How does a small protein grip a patch of exposed hydrocarbon that is surrounded by charges? Leucine and valine side chains call for a nonpolar partner, while the arginines and glutamates beside them are costly to pull out of water unless they find new polar contacts. That is the problem posed by this site on a bacterial response regulatory domain-containing protein.

The target sequence: MEKILAIDDEEDILNLIRDILSAEGFEVETSLSAEYGITLLERYSPDLILLDLMLPGMDGWEFLRIIKSDDRFKDVPVILLTCRGELRDKVLGLESGAADYITKPFTPDGLIQRIRTLLKEKEDGQNR

The starting design, a 64-residue minibinder: MSEWEKLYEESLKKLEELEKKGDLKAIRKFLVDFYKKYGEKSEEGEEVFRKLWDAYSEYLERRQ

In silico complex, binder last:
């Protein structure tokens, strides 16, 4: 049972993500803010994080930096899921340690497939 | 073929080799390095990078 943490300040997006991924058998926790997402990490060990970059308060870039500097979480794949589609932002995302960058809007099947690919790569890397 | 078409073909072969190994960190480094060397330098380099990014996105979706 793979665990997903989704962070986005838009409740409708989080509800959609929860509906999609719960139907596929994922355990899903959601957070409306990066700050609360960090508190969840102390008690919820996700296998993958979906992260919006454009958050009020602590933005997604700061969250990503914190996660990738922490030995407990740095190997957890992060998908950036955001409205920003500039190539420069995609490169910055990869350079900052994200595993993927998906521009909103997304299709349910596209999101599911990218999550499964990254979870499989994580599993294969451990068993190689 | 143009200089840019040749660059794309060579870079795509390199990307595909990395994808066969499944080393996502190496793929990400390759894409970042390509963008800095070519993609941010010209419109032609940017177009080649976009094609490589699309190929990487497709790779991620088909591994399932």
């Amino acid at each position: 049972m793979e665990k997903i943490l989704a962070i986005d300040d838009e409740e409708d997006i989080l509800n959609l993500i929860r509906d999609i991924l719960s139907a596929e058998g994922f355990e899903v926790e959601t957070s409306l803010s990066a700050e609360y997402g960090i508190t969840l990490l102390e008690r919820y060990s996700p296998d993958l994080i979906l992260l919006d970059l454009m958050l009020p308060g602590m933005d997604g870039w700061e969250f990503l930096r914190i996660i990738k500097s922490d030995d407990r979480f740095k190997d957890v794949p992060v998908i950036l899921l955001t409205c920003r589609g500039e190539l420069r932002d995609k490169v910055l995302g990869l350079e900052s340690g994200a595993a993927d960058y998906i521009t909103k809007p997304f299709t349910p099947d596209g999101l599911i497939q990218r999550i499964r690919t990254l979870l499989k790569e994580k599993e294969d890397g451990q068993n190689r | 073929m143009s200089e840019w078409e040749k660059l794309y073909e060579e870079s795509l072969k390199k990307l595909e080799e990395l994808e066969k190994k499944g080393d996502l960190k190496a793929i990400r480094k390759f894409l970042v390095d390509f963008y800095k060397k070519y993609g941010e330098k010209s419109e032609e380099g940017e177009e080649v990078f976009r094609k490589l990014w699309d190929a990487y996105s497709e790779y991620l979706e088909r591994r399932q």

Nothing here has been measured in a lab: the structures and the effects on binding are all computed.

At the start, the binder's second helix lies against the target's V91, L94 and E95. Its third helix runs from the target's L87 past Y101 to R114 and T117, and ends in a short tail. Each candidate is built on the running best.

The first candidate carries R63P, in the tail, where the arginine rests against the target's T117. The variant's predicted affinity rises far above that of the starting design. The proline only grazes the target's Q113, but contacts shift elsewhere. Binder R28 gains a salt bridge to target E121, and binder Y35 reaches target R88, while the binder's L31, Y56 and L60 let go of the target's L94, A99 and D100, respectively. Proline restricts the backbone, so a stiffer, less positive tail may help the whole binder seat differently. R63P is kept.

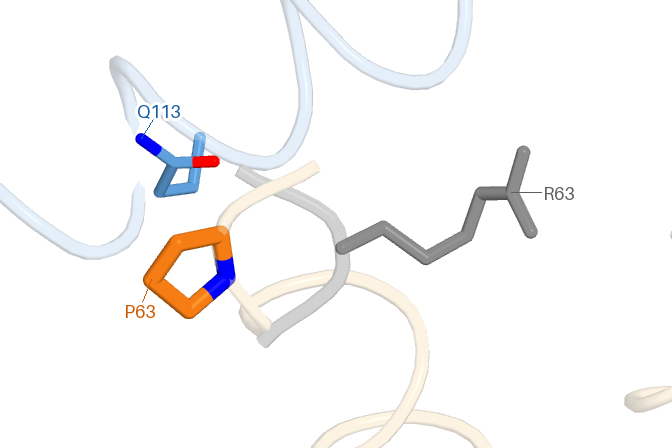
R63P near target Q113, with the old binder laid onto the new pose, the old side chain in gray, the new one in orange and the target in blue. Each close-up shows one of several predicted models, with close polar atoms joined by dashes; the text follows the consensus of the predictions, so the two can differ.

Next, L60K and E61D change the end of the third helix. Both original residues touch the target's R114, with E61 forming a salt bridge to it and L60 also hydrogen bonding through its backbone to target T117. Computed affinity turns out much lower, and the binder has no reliable placement. A new positive charge beside an arginine and a shorter reach for the acid could each be responsible.

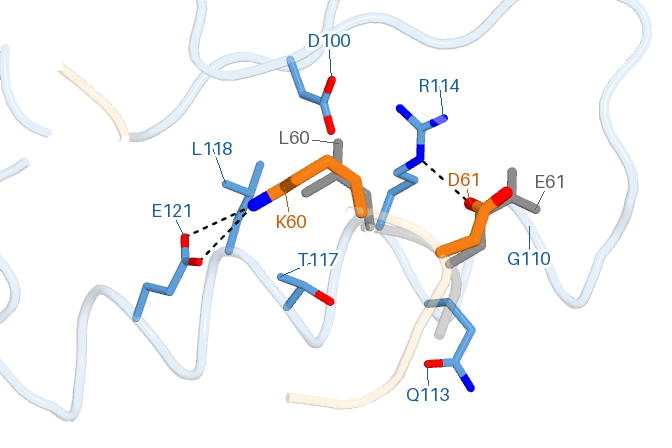
L60K and E61D, with target residues including G110, R114 and T117.

Another pair combines R28K with P63V. In the second helix, R28 lies against the target's L94 and A99, hydrogen bonds to the backbone of that alanine and pairs with target E121, whereas P63 just brushes target Q113. By the model's reckoning, this variant is a far weaker binder than the running best. No trustworthy complex emerges. Lysine may be unable to bridge partners as arginine's broad guanidinium group does, but losing the proline could matter as much.

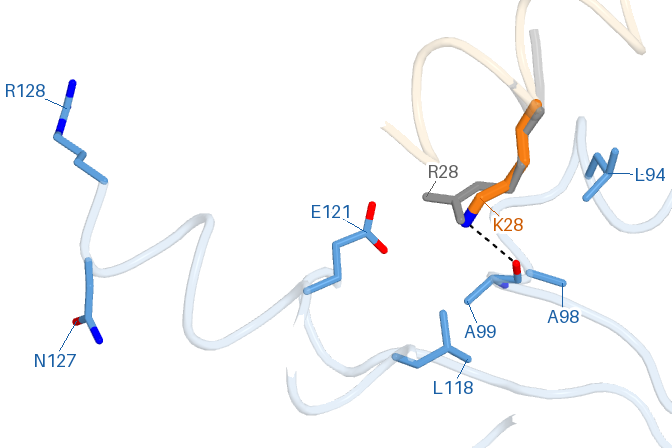
R28K, with target residues including L94, A99 and E121.

D33E lengthens an acidic side chain in the second helix that has no lasting contact with the target. We'd expect this variant's binding to be about on par with the running best's. The glutamate finds no steady partner either, which probably explains the indifference, and the mutation is not kept.

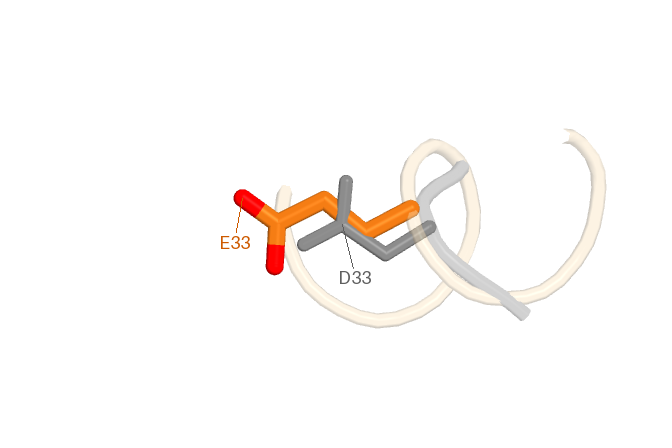
D33E, with no target residue near enough to be drawn.

One position earlier, V32I alters a valine that sits against the target's V91, L94 and E95. On this prediction, the mutation would make binding stronger. Isoleucine touches the same residues, and its extra carbon plausibly fills the space over this nonpolar patch more snugly while preserving valine's branched shape. V32I joins R63P in the running best.

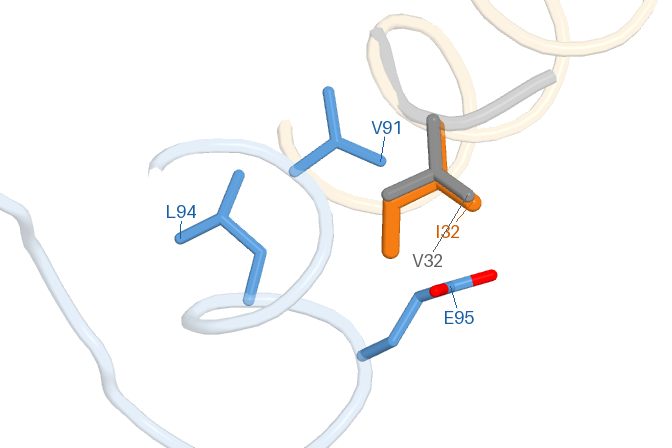
V32I beside target V91, L94 and E95.

S57A removes a hydroxyl in the third helix that hydrogen bonds to the target's R114. Should this mutation be made, recognition of the target is predicted to deteriorate. Alanine makes only glancing contact with the arginine, although binder L60 regains its contact with target D100. Alanine is generally the better helix former, so the result suggests that the hydrogen bond is worth more here. The serine stays.

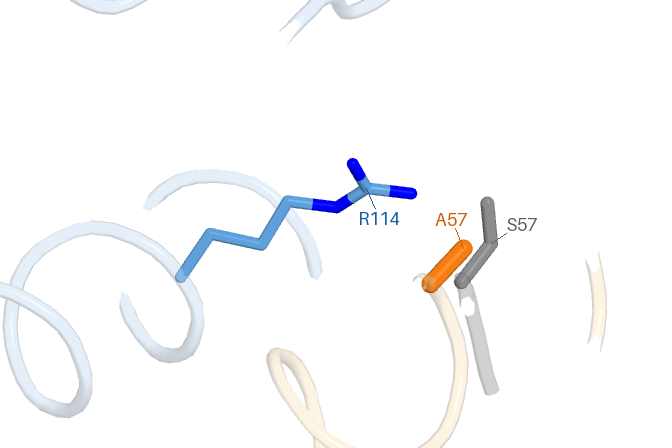
S57A beside target R114.

R28Y and I32K arrive together in the second helix, replacing the arginine that links the target's A99 and E121 and the isoleucine that covers its V91 and L94. The variant's modelled affinity sinks far below the running best's, and its position on the target is uncertain. Tyrosine cannot form the salt bridge, and lysine brings a charge to a greasy surface, so either could be at fault.

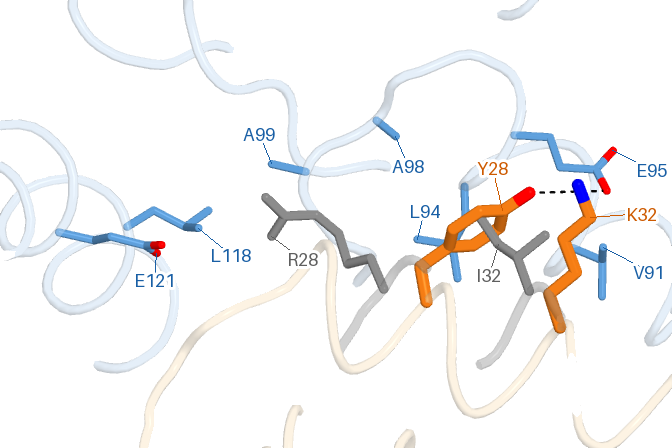
R28Y and I32K, with target residues including V91, L94, A99 and E121.

F49S and W53Q exchange two aromatics in the third helix for polar residues. F49 leans on the target's L87 and V91, and W53 on its K90, L94 and Y101. Predicted affinity comes out much lower. S49 scarcely reaches target L87, and Q53 settles against that same leucine, away from the tryptophan's partners. Elsewhere, the binder's Y56 and L60 recover their original contacts, but its R50 and S57 lose theirs. The likely cost is the broad nonpolar cover that the rings supply, though their separate shares are unknown.

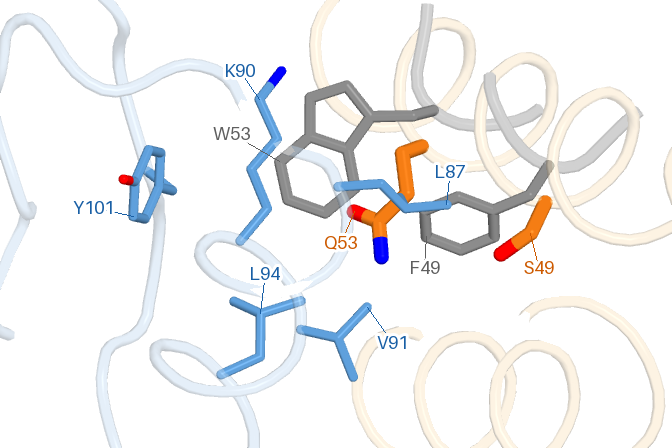
F49S and W53Q, with target L87, K90, V91, L94 and Y101.

F49Y adds a hydroxyl to the ring over the target's L87 and V91, and its companion P63K replaces the proline near target Q113. The model rates this variant a much weaker binder than the running best and cannot place it with confidence. Burying a hydroxyl against hydrocarbon may be costly, or a flexible, positive residue in the tail may undo the benefit of R63P.

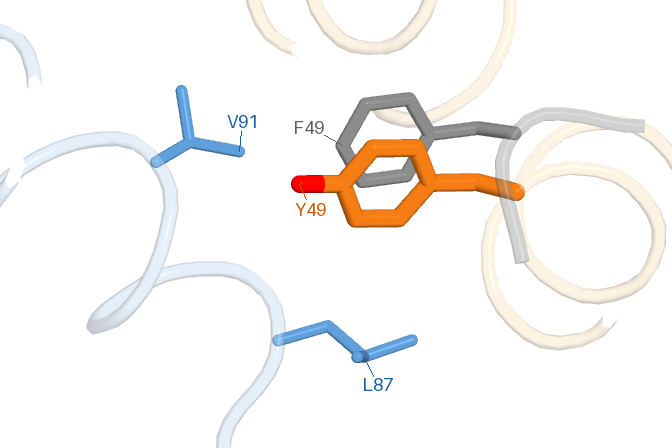
F49Y beside target L87 and V91.

L24I swaps a second-helix leucine, which touches the target's E121, for its isomer. For this variant, we'd expect binding to be far weaker than the running best's. Isoleucine still touches that glutamate, while the hydrogen bond from binder S57 to target R114 disappears. Branching closer to the backbone might disturb how the helices sit, but the contacts do not explain a loss this large.

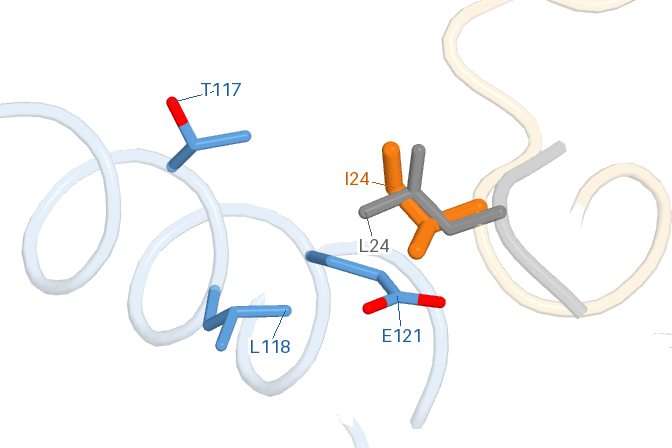
L24I, with target T117, L118 and E121.

S57K returns to the serine that hydrogen bonds to the target's R114. Going by the prediction, it would make binding weaker. The lysine puts its positive charge close to that arginine, so a favorable polar contact appears to have been traded for repulsion.

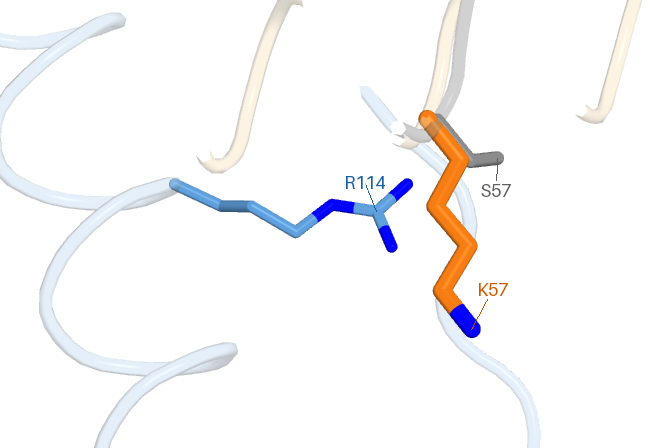
S57K beside target R114.

S57Y replaces the same serine, the partner of target R114, with a residue that carries its hydroxyl on a ring. With this mutation, recognition of the target is expected to deteriorate sharply, and no dependable bound arrangement is found. Taken with the alanine and lysine results, this suggests that the position needs a hydrogen-bonding group on a short side chain.

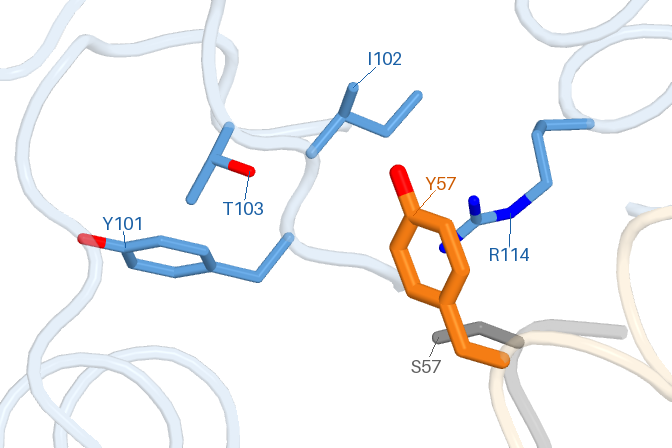
S57Y, with target Y101, I102, T103 and R114.

E43P and R62S lie at opposite ends of the third helix. E43 has no steady contact with the target, and R62, just into the tail, hydrogen bonds through its backbone to target Q113. Computed affinity following the pair turns out higher. P43 remains out of contact and S62 keeps the backbone bond, so the contacts offer no explanation. Proline may suit the start of the helix, or shedding an arginine may help near the target's R114. Both mutations pass into the running best.

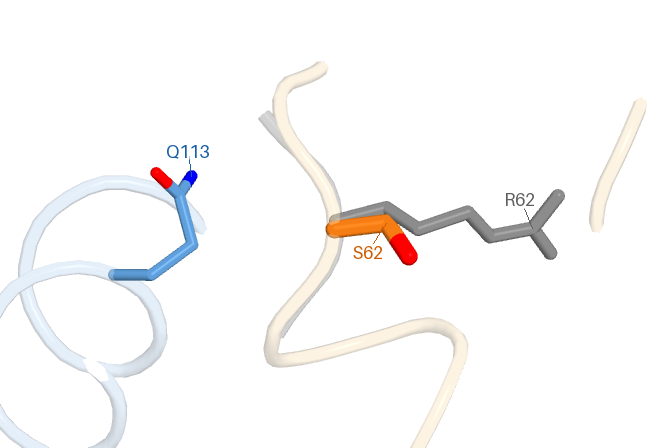
R62S beside target Q113.

Y56K changes a third-helix tyrosine that has no persistent target contact in the running best. By the model's estimate, the variant is a far weaker binder, and it has no well-defined position on the target. Direct contacts cannot account for this. The ring may instead support the binder's own packing, or a positive charge may be unwelcome here.

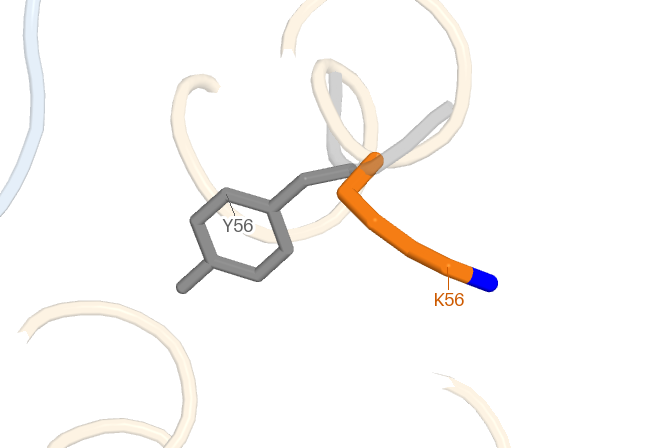
Y56K, with the variant laid onto the earlier design's pose and no target residue near enough to be drawn.

I32K now appears alone, replacing the isoleucine that lies over the target's V91, L94 and E95. Its binding is expected to be much weaker than the running best's. Of those partners, lysine retains only L94. Binder R28 loses its hydrogen bond to target A99, and the binder's Y35 and L60 come away from the target's R88 and R114. Binder L24 picks up target T117 and L118, but binder D23 ends up near the like-charged target E121. A charge on the nonpolar patch seems to unsettle the wider interface, even without R28Y.

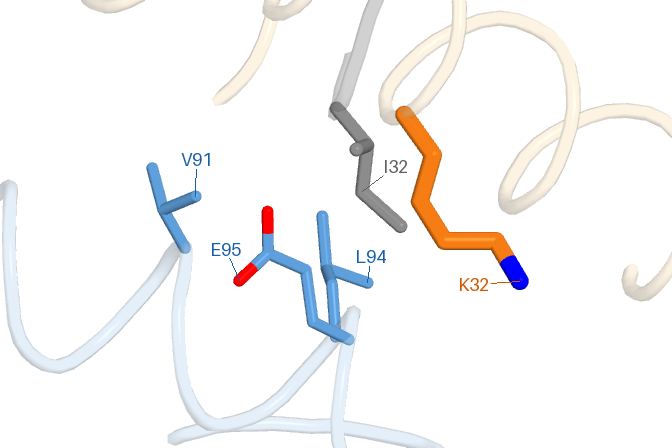
I32K beside target V91, L94 and E95.

D33E and Y56K are then combined, at two binder positions without steady target contacts. On this prediction, the pair would make binding far weaker, and no reliable complex is obtained. Since D33E changes little on an earlier design and Y56K alone is very costly, the lysine is the likely cause.

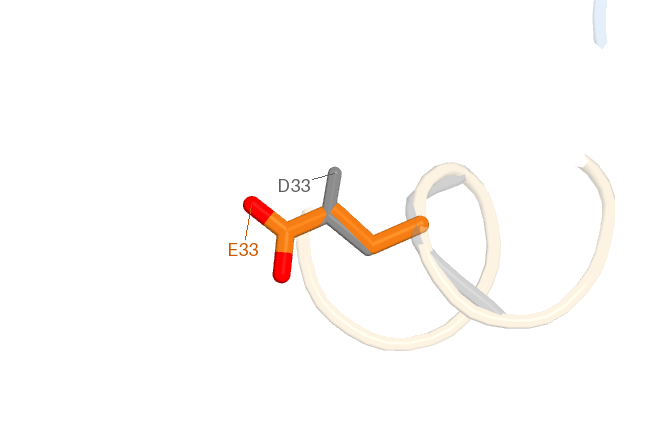
D33E, with the variant laid onto the earlier design's pose and no target residue near enough to be drawn.

The best design overall carries V32I, E43P, R62S and R63P. It is predicted to bind far better than the starting design, and its interface is modelled with confidence.

Its sequence: MSEWEKLYEESLKKLEELEKKGDLKAIRKFLIDFYKKYGEKSPEGEEVFRKLWDAYSEYLESPQ

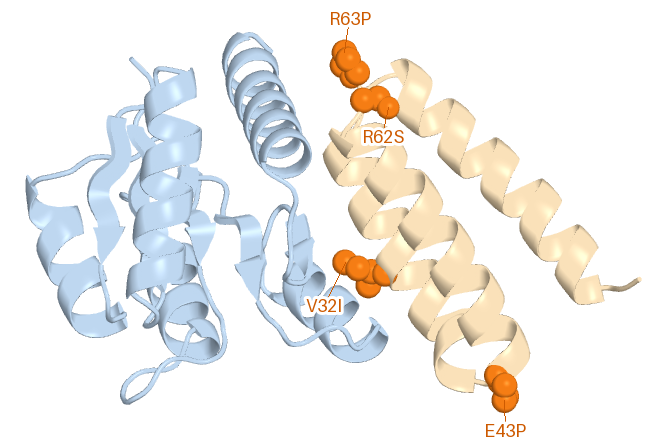
The whole final complex, with the target in pale blue, the binder in pale orange and the side chains that differ from the start as orange spheres.

For this target, the predictions favor nonpolar cover over its L87, V91 and L94, supplied by isoleucine at binder position 32 and the aromatics F49 and W53. Around that center, they favor well-matched polar partners. Binder R28 spans the target's A99 backbone and E121, binder K36 pairs with target E95, and the binder's small S57 and acidic E61 both engage target R114. They also favor leucine at binder position 24, tyrosine at 56, proline at 63 and the P43 and S62 pair, whose value the direct contacts do not reveal. What they disfavor is a lysine at 32 or 56, polar replacements for the two aromatics together, and a residue at 57 that drops the hydroxyl, adds bulk or points a positive charge at the target's arginine.